The target is an OmpA family protein from Komagataeibacter.

Target sequence: PALPGVGGISLPANAQRDGMDLPTYHLASPDDGDPVHFLPGSDQIEPGEEDVVDATVRQRGNRFVIVNGYGNAATATAEGQTAALNLAILRARTLTRLLLARGVPASRITVRAHAFGNGARLAIVR

Starting binder sequence: PELEIEINLKNLEKEIPFLREIIKERVKEVFPNLSEKEYEEMVDILADQIIKLIKEEIKEEAE

Modelled complex:
């Protein structure tokens, strides 16, 4: 079965687009869950975004929640992705704190940090 | 290539002793040609953030 507690690695979906100005790696997707918007470059959610967390808590029952944080990397370099992952983890931490405060046990939370993409998404695992 | 890290909070305490090695293996899969200094710098940054998550969020839940 799956590797214990260690996150996966995803490759760019469309490598030939690396020659364009817009990166296309891990763009926001409904499969990653419901979006939670953050202030630019920040680990603070926009006002009112707690409603998304509240809805997730109500809908999950006893299921697992995946917290997807995104770091908005500008480049695919090791340095750029590391800085972006730092932000992604902080964004996921903000949402994890909100979930814990609302009674979601830590044992039911998985954090996934992504270098590309923006903001965060909350998913309920079937 | 995109670097992605997954952290399962239920197993976090079991994985702390191996955390740096796990992160290093993931970084090497995405960036296989970095120097050891570069790997250690990336691992230091990422491991520090994960440890802060443990200390600040899980510890406050009265474990």
């Amino acid at each position: 079965p799956a590797l214990p507690g260690v996150g996966g690695i995803s490759l760019p979906a469309n490598a030939q687009r690396d020659g364009m100005d817009l990166p296309t790696y891990h763009l926001a997707s409904p499969d990653d869950g419901d979006p939670v918007h953050f202030l630019p470059g920040s680990d603070q959610i926009e006002p009112g975004e707690e409603d998304v967390v509240d809805a997730t808590v109500r809908q999950r029952g006893n299921r697992f929640v995946i917290v997807n944080g995104y770091g908005n990397a500008a480049t695919a370099t090791a340095e750029g992705q590391t800085a972006a992952l730092n932000l992604a983890i902080l964004r996921a931490r903000t949402l994890t704190r909100l979930l814990l405060a609302r009674g979601v046990p830590a044992s039911r939370i998985t954090v996934r940090a992504h270098a590309f993409g923006n903001g965060a998404r909350l998913a309920i695992v079937r | 290539p995109e670097l992605e890290i997954e952290i399962n909070l239920k197993n976090l305490e079991k994985e702390i002793p191996f955390l740096r090695e796990i992160i290093k293996e993931r970084v090497k899969e995405v960036f296989p040609n970095l120097s050891e200094k570069e790997y250690e710098e990336m691992v230091d940054i990422l491991a520090d953030q994960i440890i802060k998550l443990i200390k600040e969020e899980i510890k406050e839940e009265a474990e």

All structures and binding effects described here are computed, not measured.

## Mutant 1: P1G

Replacing the binder's first residue, P1G, is predicted to be harmless. P1 hydrogen-bonds to target Q81 through its backbone, and glycine keeps that bond, so the proline ring appears dispensable. With nothing gained, the starting design remains the running best.

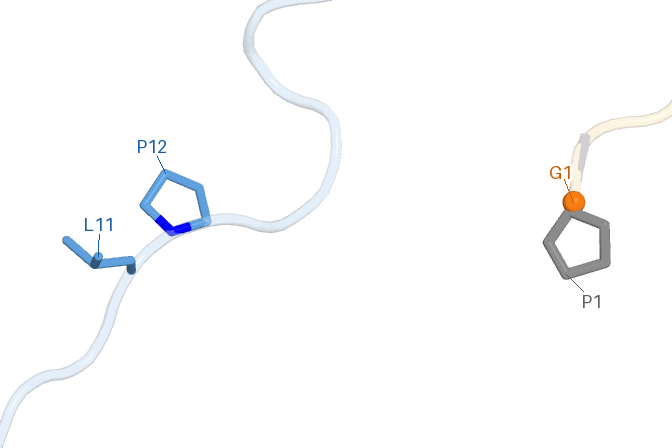
P1G near target L11 and P12, with the old side chain in gray, the new one in orange and target residues in blue. Here and below, any dashes link polar atoms that lie close in one sampled model; the text counts only contacts that most of the models share.

## Mutant 2: E2G, I22T and I45W

Together, E2G, I22T and I45W leave computed binding about level. Binder E2 hydrogen-bonds to the backbone of target A115 and F116 and rests against F116, whereas glycine only grazes the target. In the binder's second helix, W45 extends the old isoleucine's contact with target T82 to A83 and N86. Position 22, in the first helix, has no lasting target contact either way.

The hydrogen bonds from binder P1 and Q49 to target Q81 and N86 also disappear. Gains and losses may cancel, and none of the replacements is kept.

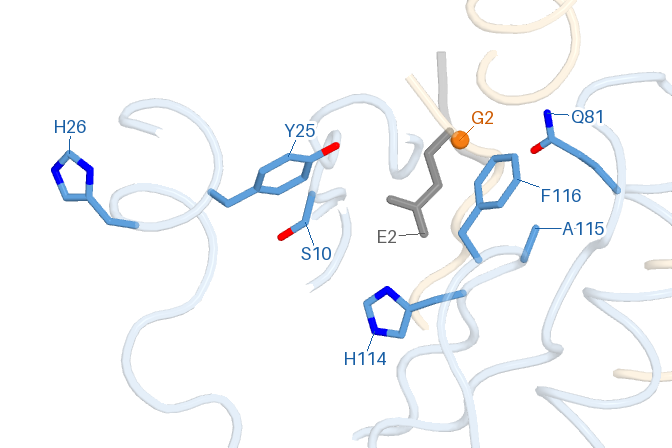
E2G among target residues including Q81, H114, A115 and F116.

## Mutant 3: L3F, R26F and Q49N

The combination of L3F, R26F and Q49N brings a large predicted loss. In the running best, binder L3 lies against target L85 and makes backbone hydrogen bonds to Q81 and A115. Binder Q49 hydrogen-bonds to target N86 and touches I89, while R26 makes no stable contact.

The mutant cannot be placed reliably on the target and is dropped. Phenylalanine may crowd position 3, or asparagine may be too short at 49, but the three effects cannot be separated.

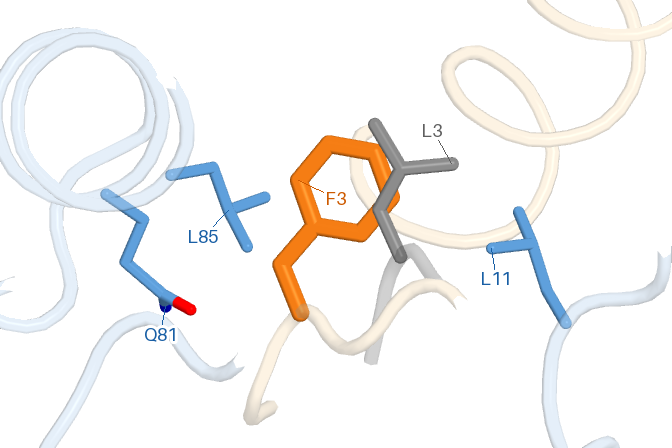
L3F with target L11, Q81 and L85.

## Mutant 4: L34V

Computed binding hardly moves with L34V. From a binder loop, leucine leans on target A78; the shorter valine scarcely reaches it, and the binder shifts position. This small hydrophobic contact seems to contribute little. L34 stays.

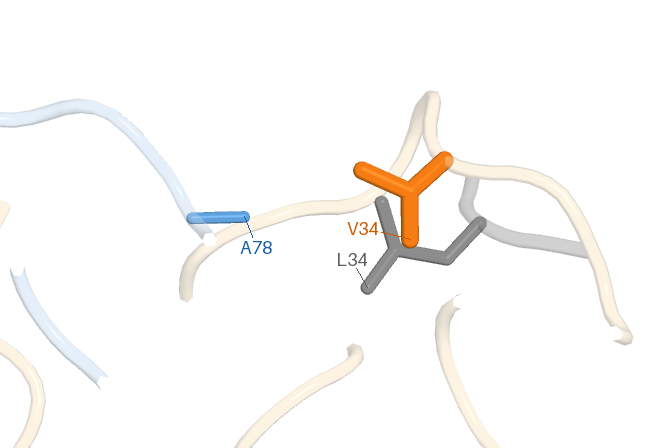
L34V beside target A78.

## Mutant 5: L46E

L46E is predicted to be harmful. Binder L46, in the second helix, sits against target L85, and with glutamate there the complex has no dependable model. A likely reason is the cost of pulling a charged group out of water and into a hydrophobic contact. Leucine is retained.

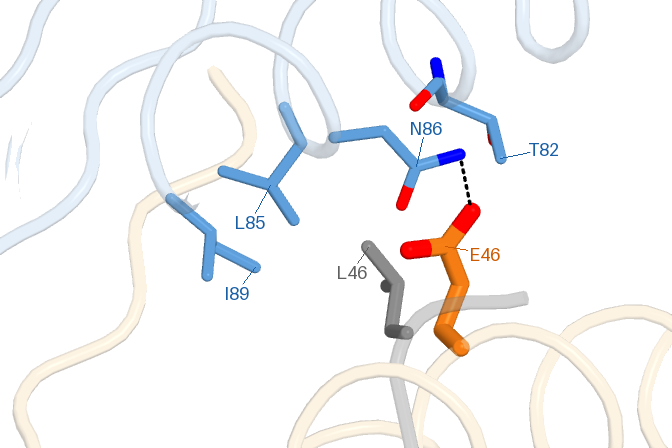
L46E facing target T82, L85, N86 and I89.

## Mutant 6: K10R

K10R makes no appreciable predicted difference. Both side chains are long and positively charged, and both touch target S107 from the loop after the binder's strand. An added contact between binder I50 and target I89 yields no evident benefit, so the starting design still stands.

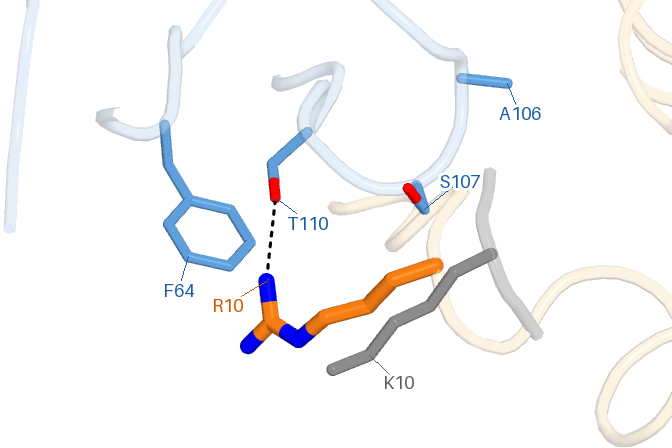
K10R with target F64, A106, S107 and T110.

## Mutant 7: N8P, E36P and M42N

With N8P, E36P and M42N, computed binding goes up sharply. Position 8, in the binder's strand, only brushes target I109 and T110 before and after. Loop position 36 stays clear of the target, and in the second helix N42 largely gives up methionine's contact with target A78.

These local contacts do not explain the gain, but the binder also settles differently. Its I50, L53 and E61 pick up target L85, I89 and R97, respectively, while I45 leaves target T82 and Q49 no longer lies against N86 and I89. Proline restricts the backbone and might favor this arrangement, though this mutant alone cannot credit any one replacement. All three enter the new running best.

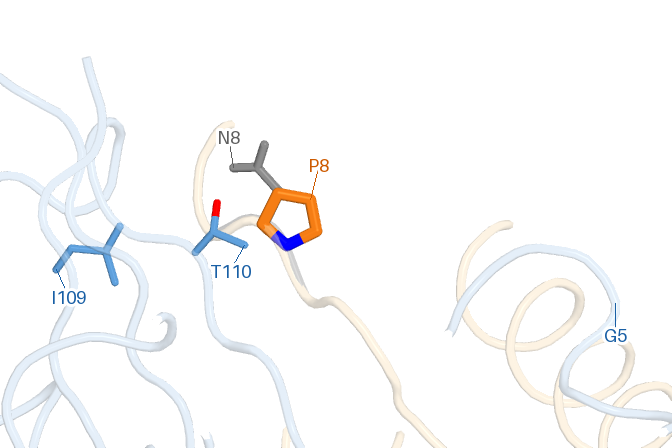
N8P near target G5, I109 and T110.

## Mutant 8: I50Q

A large predicted loss follows from I50Q. Binder I50 now nestles against L85 and I89 on the target's helix, and the glutamine version finds no convincing placement. A polar amide is probably a poor partner for these two aliphatic side chains. The running best keeps I50.

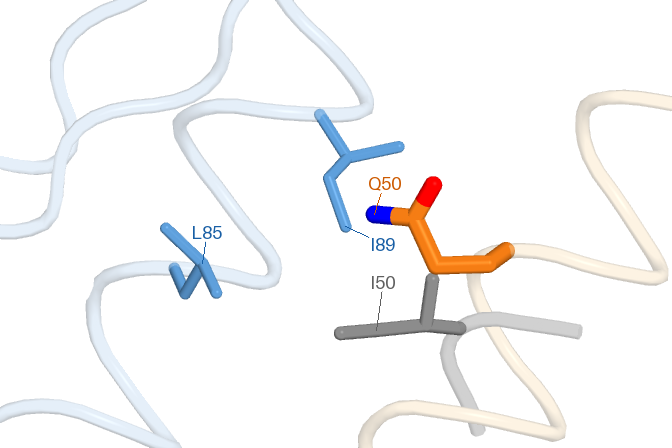
I50Q opposite target L85 and I89.

## Mutant 9: P36E

Computed binding goes down with P36E, which restores the original glutamate. Neither residue holds a contact with the target, yet the interface partly reverts. Binder I50, L53 and E61 lose their recently acquired contacts, I45 and Q49 return to target T82 and N86, and N42 hydrogen-bonds to T82.

This reversal isolates P36 as a contributor to the earlier gain, perhaps because it stiffens the loop leading into the binder's second helix. The proline stays.

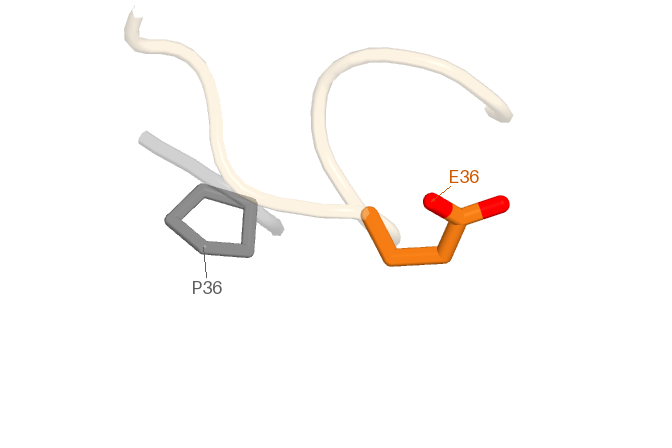
P36E, with the old binder laid onto the new pose and no target residue near enough to draw.

## Mutant 10: L53V

L53V is predicted to be harmless. In the binder's second helix, valine preserves leucine's contact with target I89 and adds L90. Elsewhere, binder Q49 regains target N86, while I50 and E61 lose L85 and R97. A smaller hydrophobic residue seems adequate here but offers no advantage, and it is not adopted.

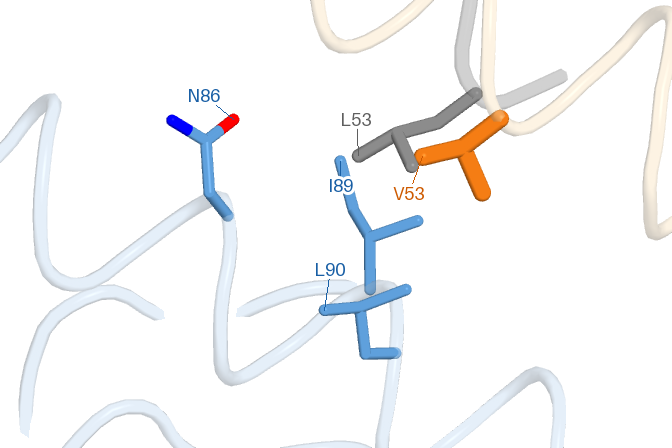
L53V with target N86, I89 and L90.

## Mutant 11: L53I

Isoleucine at the same position, L53I, also leaves computed binding essentially unchanged. It reaches target L90 and R93 as well as I89, while binder I50 slips off target L85. All three aliphatic residues apparently suit this site, and touching more of the target need not mean a predicted gain. L53 remains.

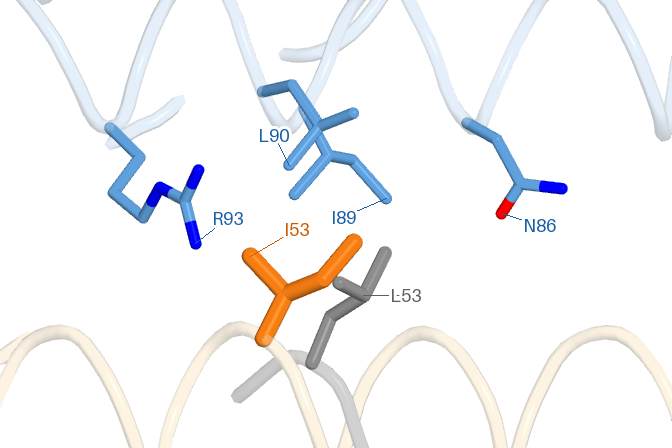
L53I with target N86, I89, L90 and R93.

## Mutant 12: A62S

The predicted effect of A62S is neutral. Near the binder's C terminus, alanine just skims target A106, and serine has no persistent contact. There seems to be little at stake here, and the running best is unchanged.

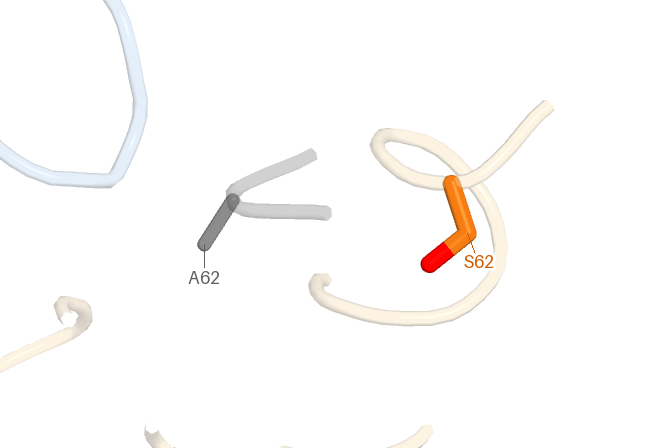
A62S, shown with the old binder superposed on the new pose and no target residue in range.

## Mutant 13: E6S

Computed binding holds steady with E6S. In the binder's strand, E6 lies across target T110 and R112 and forms a salt bridge with R112. Serine offers only a hydrogen bond to that arginine. The charge pair thus looks optional, possibly because the neighboring backbone hydrogen bonds hold the strand in place. E6 is left as it is.

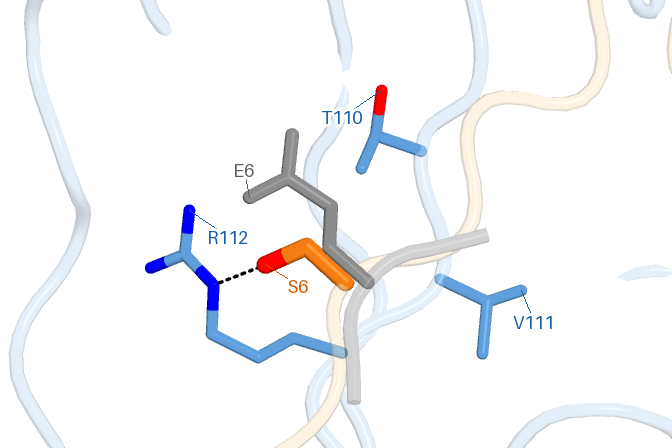
E6S alongside target T110, V111 and R112.

## Mutant 14: I50V

I50V gives a predicted loss. Where binder I50 meets both target L85 and I89, valine, one carbon smaller, makes only glancing contact with I89. The binder moves, bringing its N42 to target A78 and T82 and its I45 to T82. Taken with I50Q, this suggests that position 50 needs both hydrophobic character and sufficient size. Isoleucine is kept.

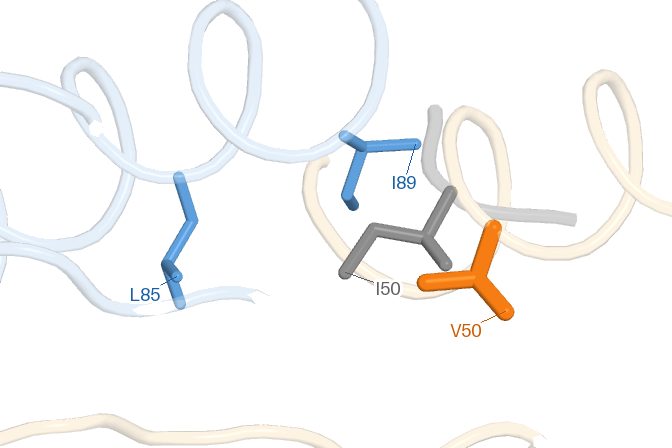
I50V opposite target L85 and I89.

## Mutant 15: P1L, L9F and V30M

Computed binding falls steeply when P1L, L9F and V30M are combined. Binder L9 normally fits against target A106 and I109 and shares a backbone hydrogen bond with I109. Binder P1 has its backbone bond to target Q81, which V30 only brushes.

No trustworthy arrangement emerges for the mutant, and it is discarded. An aromatic ring might overfill the space around position 9, but either of the other replacements could be responsible.

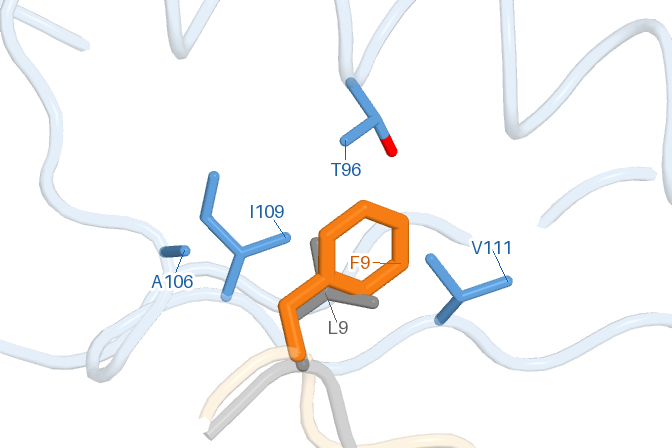
L9F among target T96, A106, I109 and V111.

## Mutant 16: I58L

I58L is predicted to be helpful. Late in the binder's second helix, isoleucine contacts only target R93, whereas leucine also reaches I89 and V111, spanning the target's helix and strand. Binder I7 gains target I89, and binder E61 gains T96.

The two side chains are isomers, so shape probably matters: leucine branches farther from the backbone and is also more at home in a helix. This mutant becomes the running best.

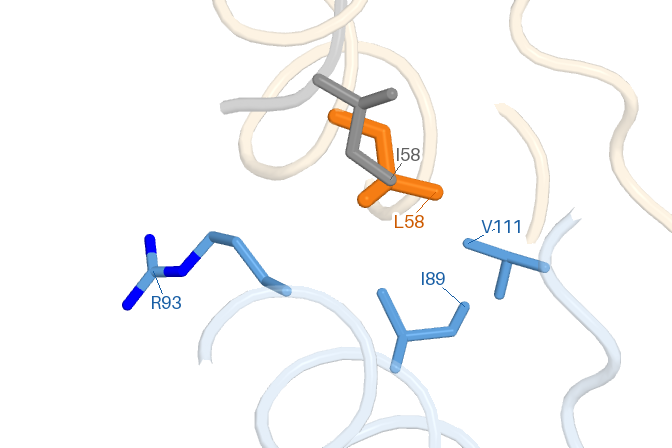
I58L with target I89, R93 and V111.

## Mutant 17: E61F

E61F produces a predicted gain. Binder E61 lies against target R93, T96, R97 and L100, forming a salt bridge with R97. Phenylalanine touches the same four residues, and its ring plausibly better suits the leucine and the hydrocarbon stretches of the arginines.

Neighboring binder E60 takes over the salt bridge to target R97, so a charge pair survives, although L58 loses target V111. F61 joins the running best.

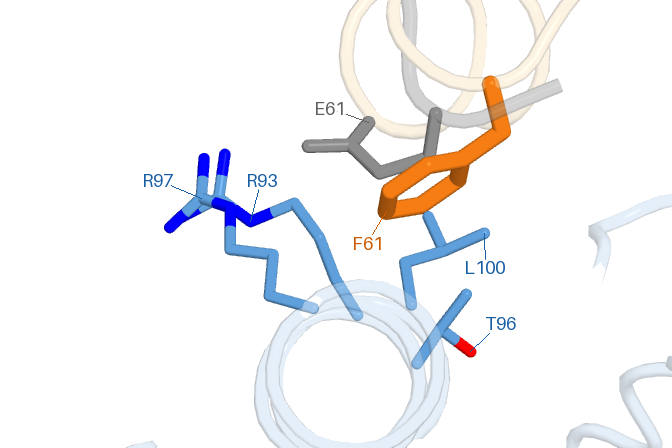
E61F against target R93, T96, R97 and L100.

## Mutant 18: P1G

Tried on the updated running best, P1G is again predicted to be harmless. The backbone hydrogen bond to target Q81 persists, as expected for an interaction that needs no side chain. Proline is retained.

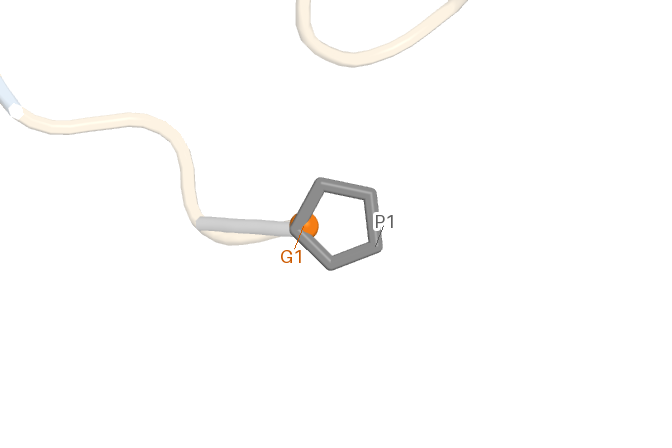
P1G, with the old binder overlaid on the new pose and no target residue close enough to show.

## What this target wants from a binder

The best design overall is mutant 17, carrying N8P, E36P, M42N, I58L and E61F. Its predicted binding is far better than that of the starting design, and its interface is modelled with confidence.

Final binder sequence: PELEIEIPLKNLEKEIPFLREIIKERVKEVFPNLSPKEYEENVDILADQIIKLIKEELKEFAE

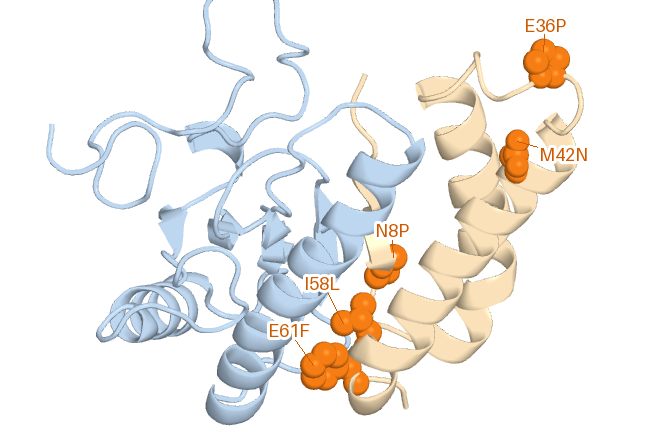
The final complex, with the target pale blue, the binder pale orange and side chains that differ from the start as orange spheres.

The predictions favor a binder that pairs with the target's strand while laying a helix along the target's helix. Binder L3, I5, I7 and L9 make backbone hydrogen bonds to target A115, A113, V111 and I109, respectively, with L3, I7 and L9 adding hydrophobic contact. Binder P1, E2 and F31 engage the region around target Q81 and F116. Positions 1, 6 and 10 tolerate glycine, serine and arginine, respectively.

Along the second helix, the predictions favor hydrophobic side chains: leucine at 46 by target T82, isoleucine at 50 against L85, and leucine, valine or isoleucine at 53 against I89. Leucine at 58 and phenylalanine at 61 extend this surface to target R93, T96, R97 and L100, flanked by salt bridges from binder E57 and E60 to the two arginines. Proline is preferred at 36, even though it lies away from the target.

The predictions argue against glutamate at 36 or 46 and against a polar or smaller side chain at 50. Phenylalanine at 3 or 9 calls for caution, though each was tried only alongside other replacements.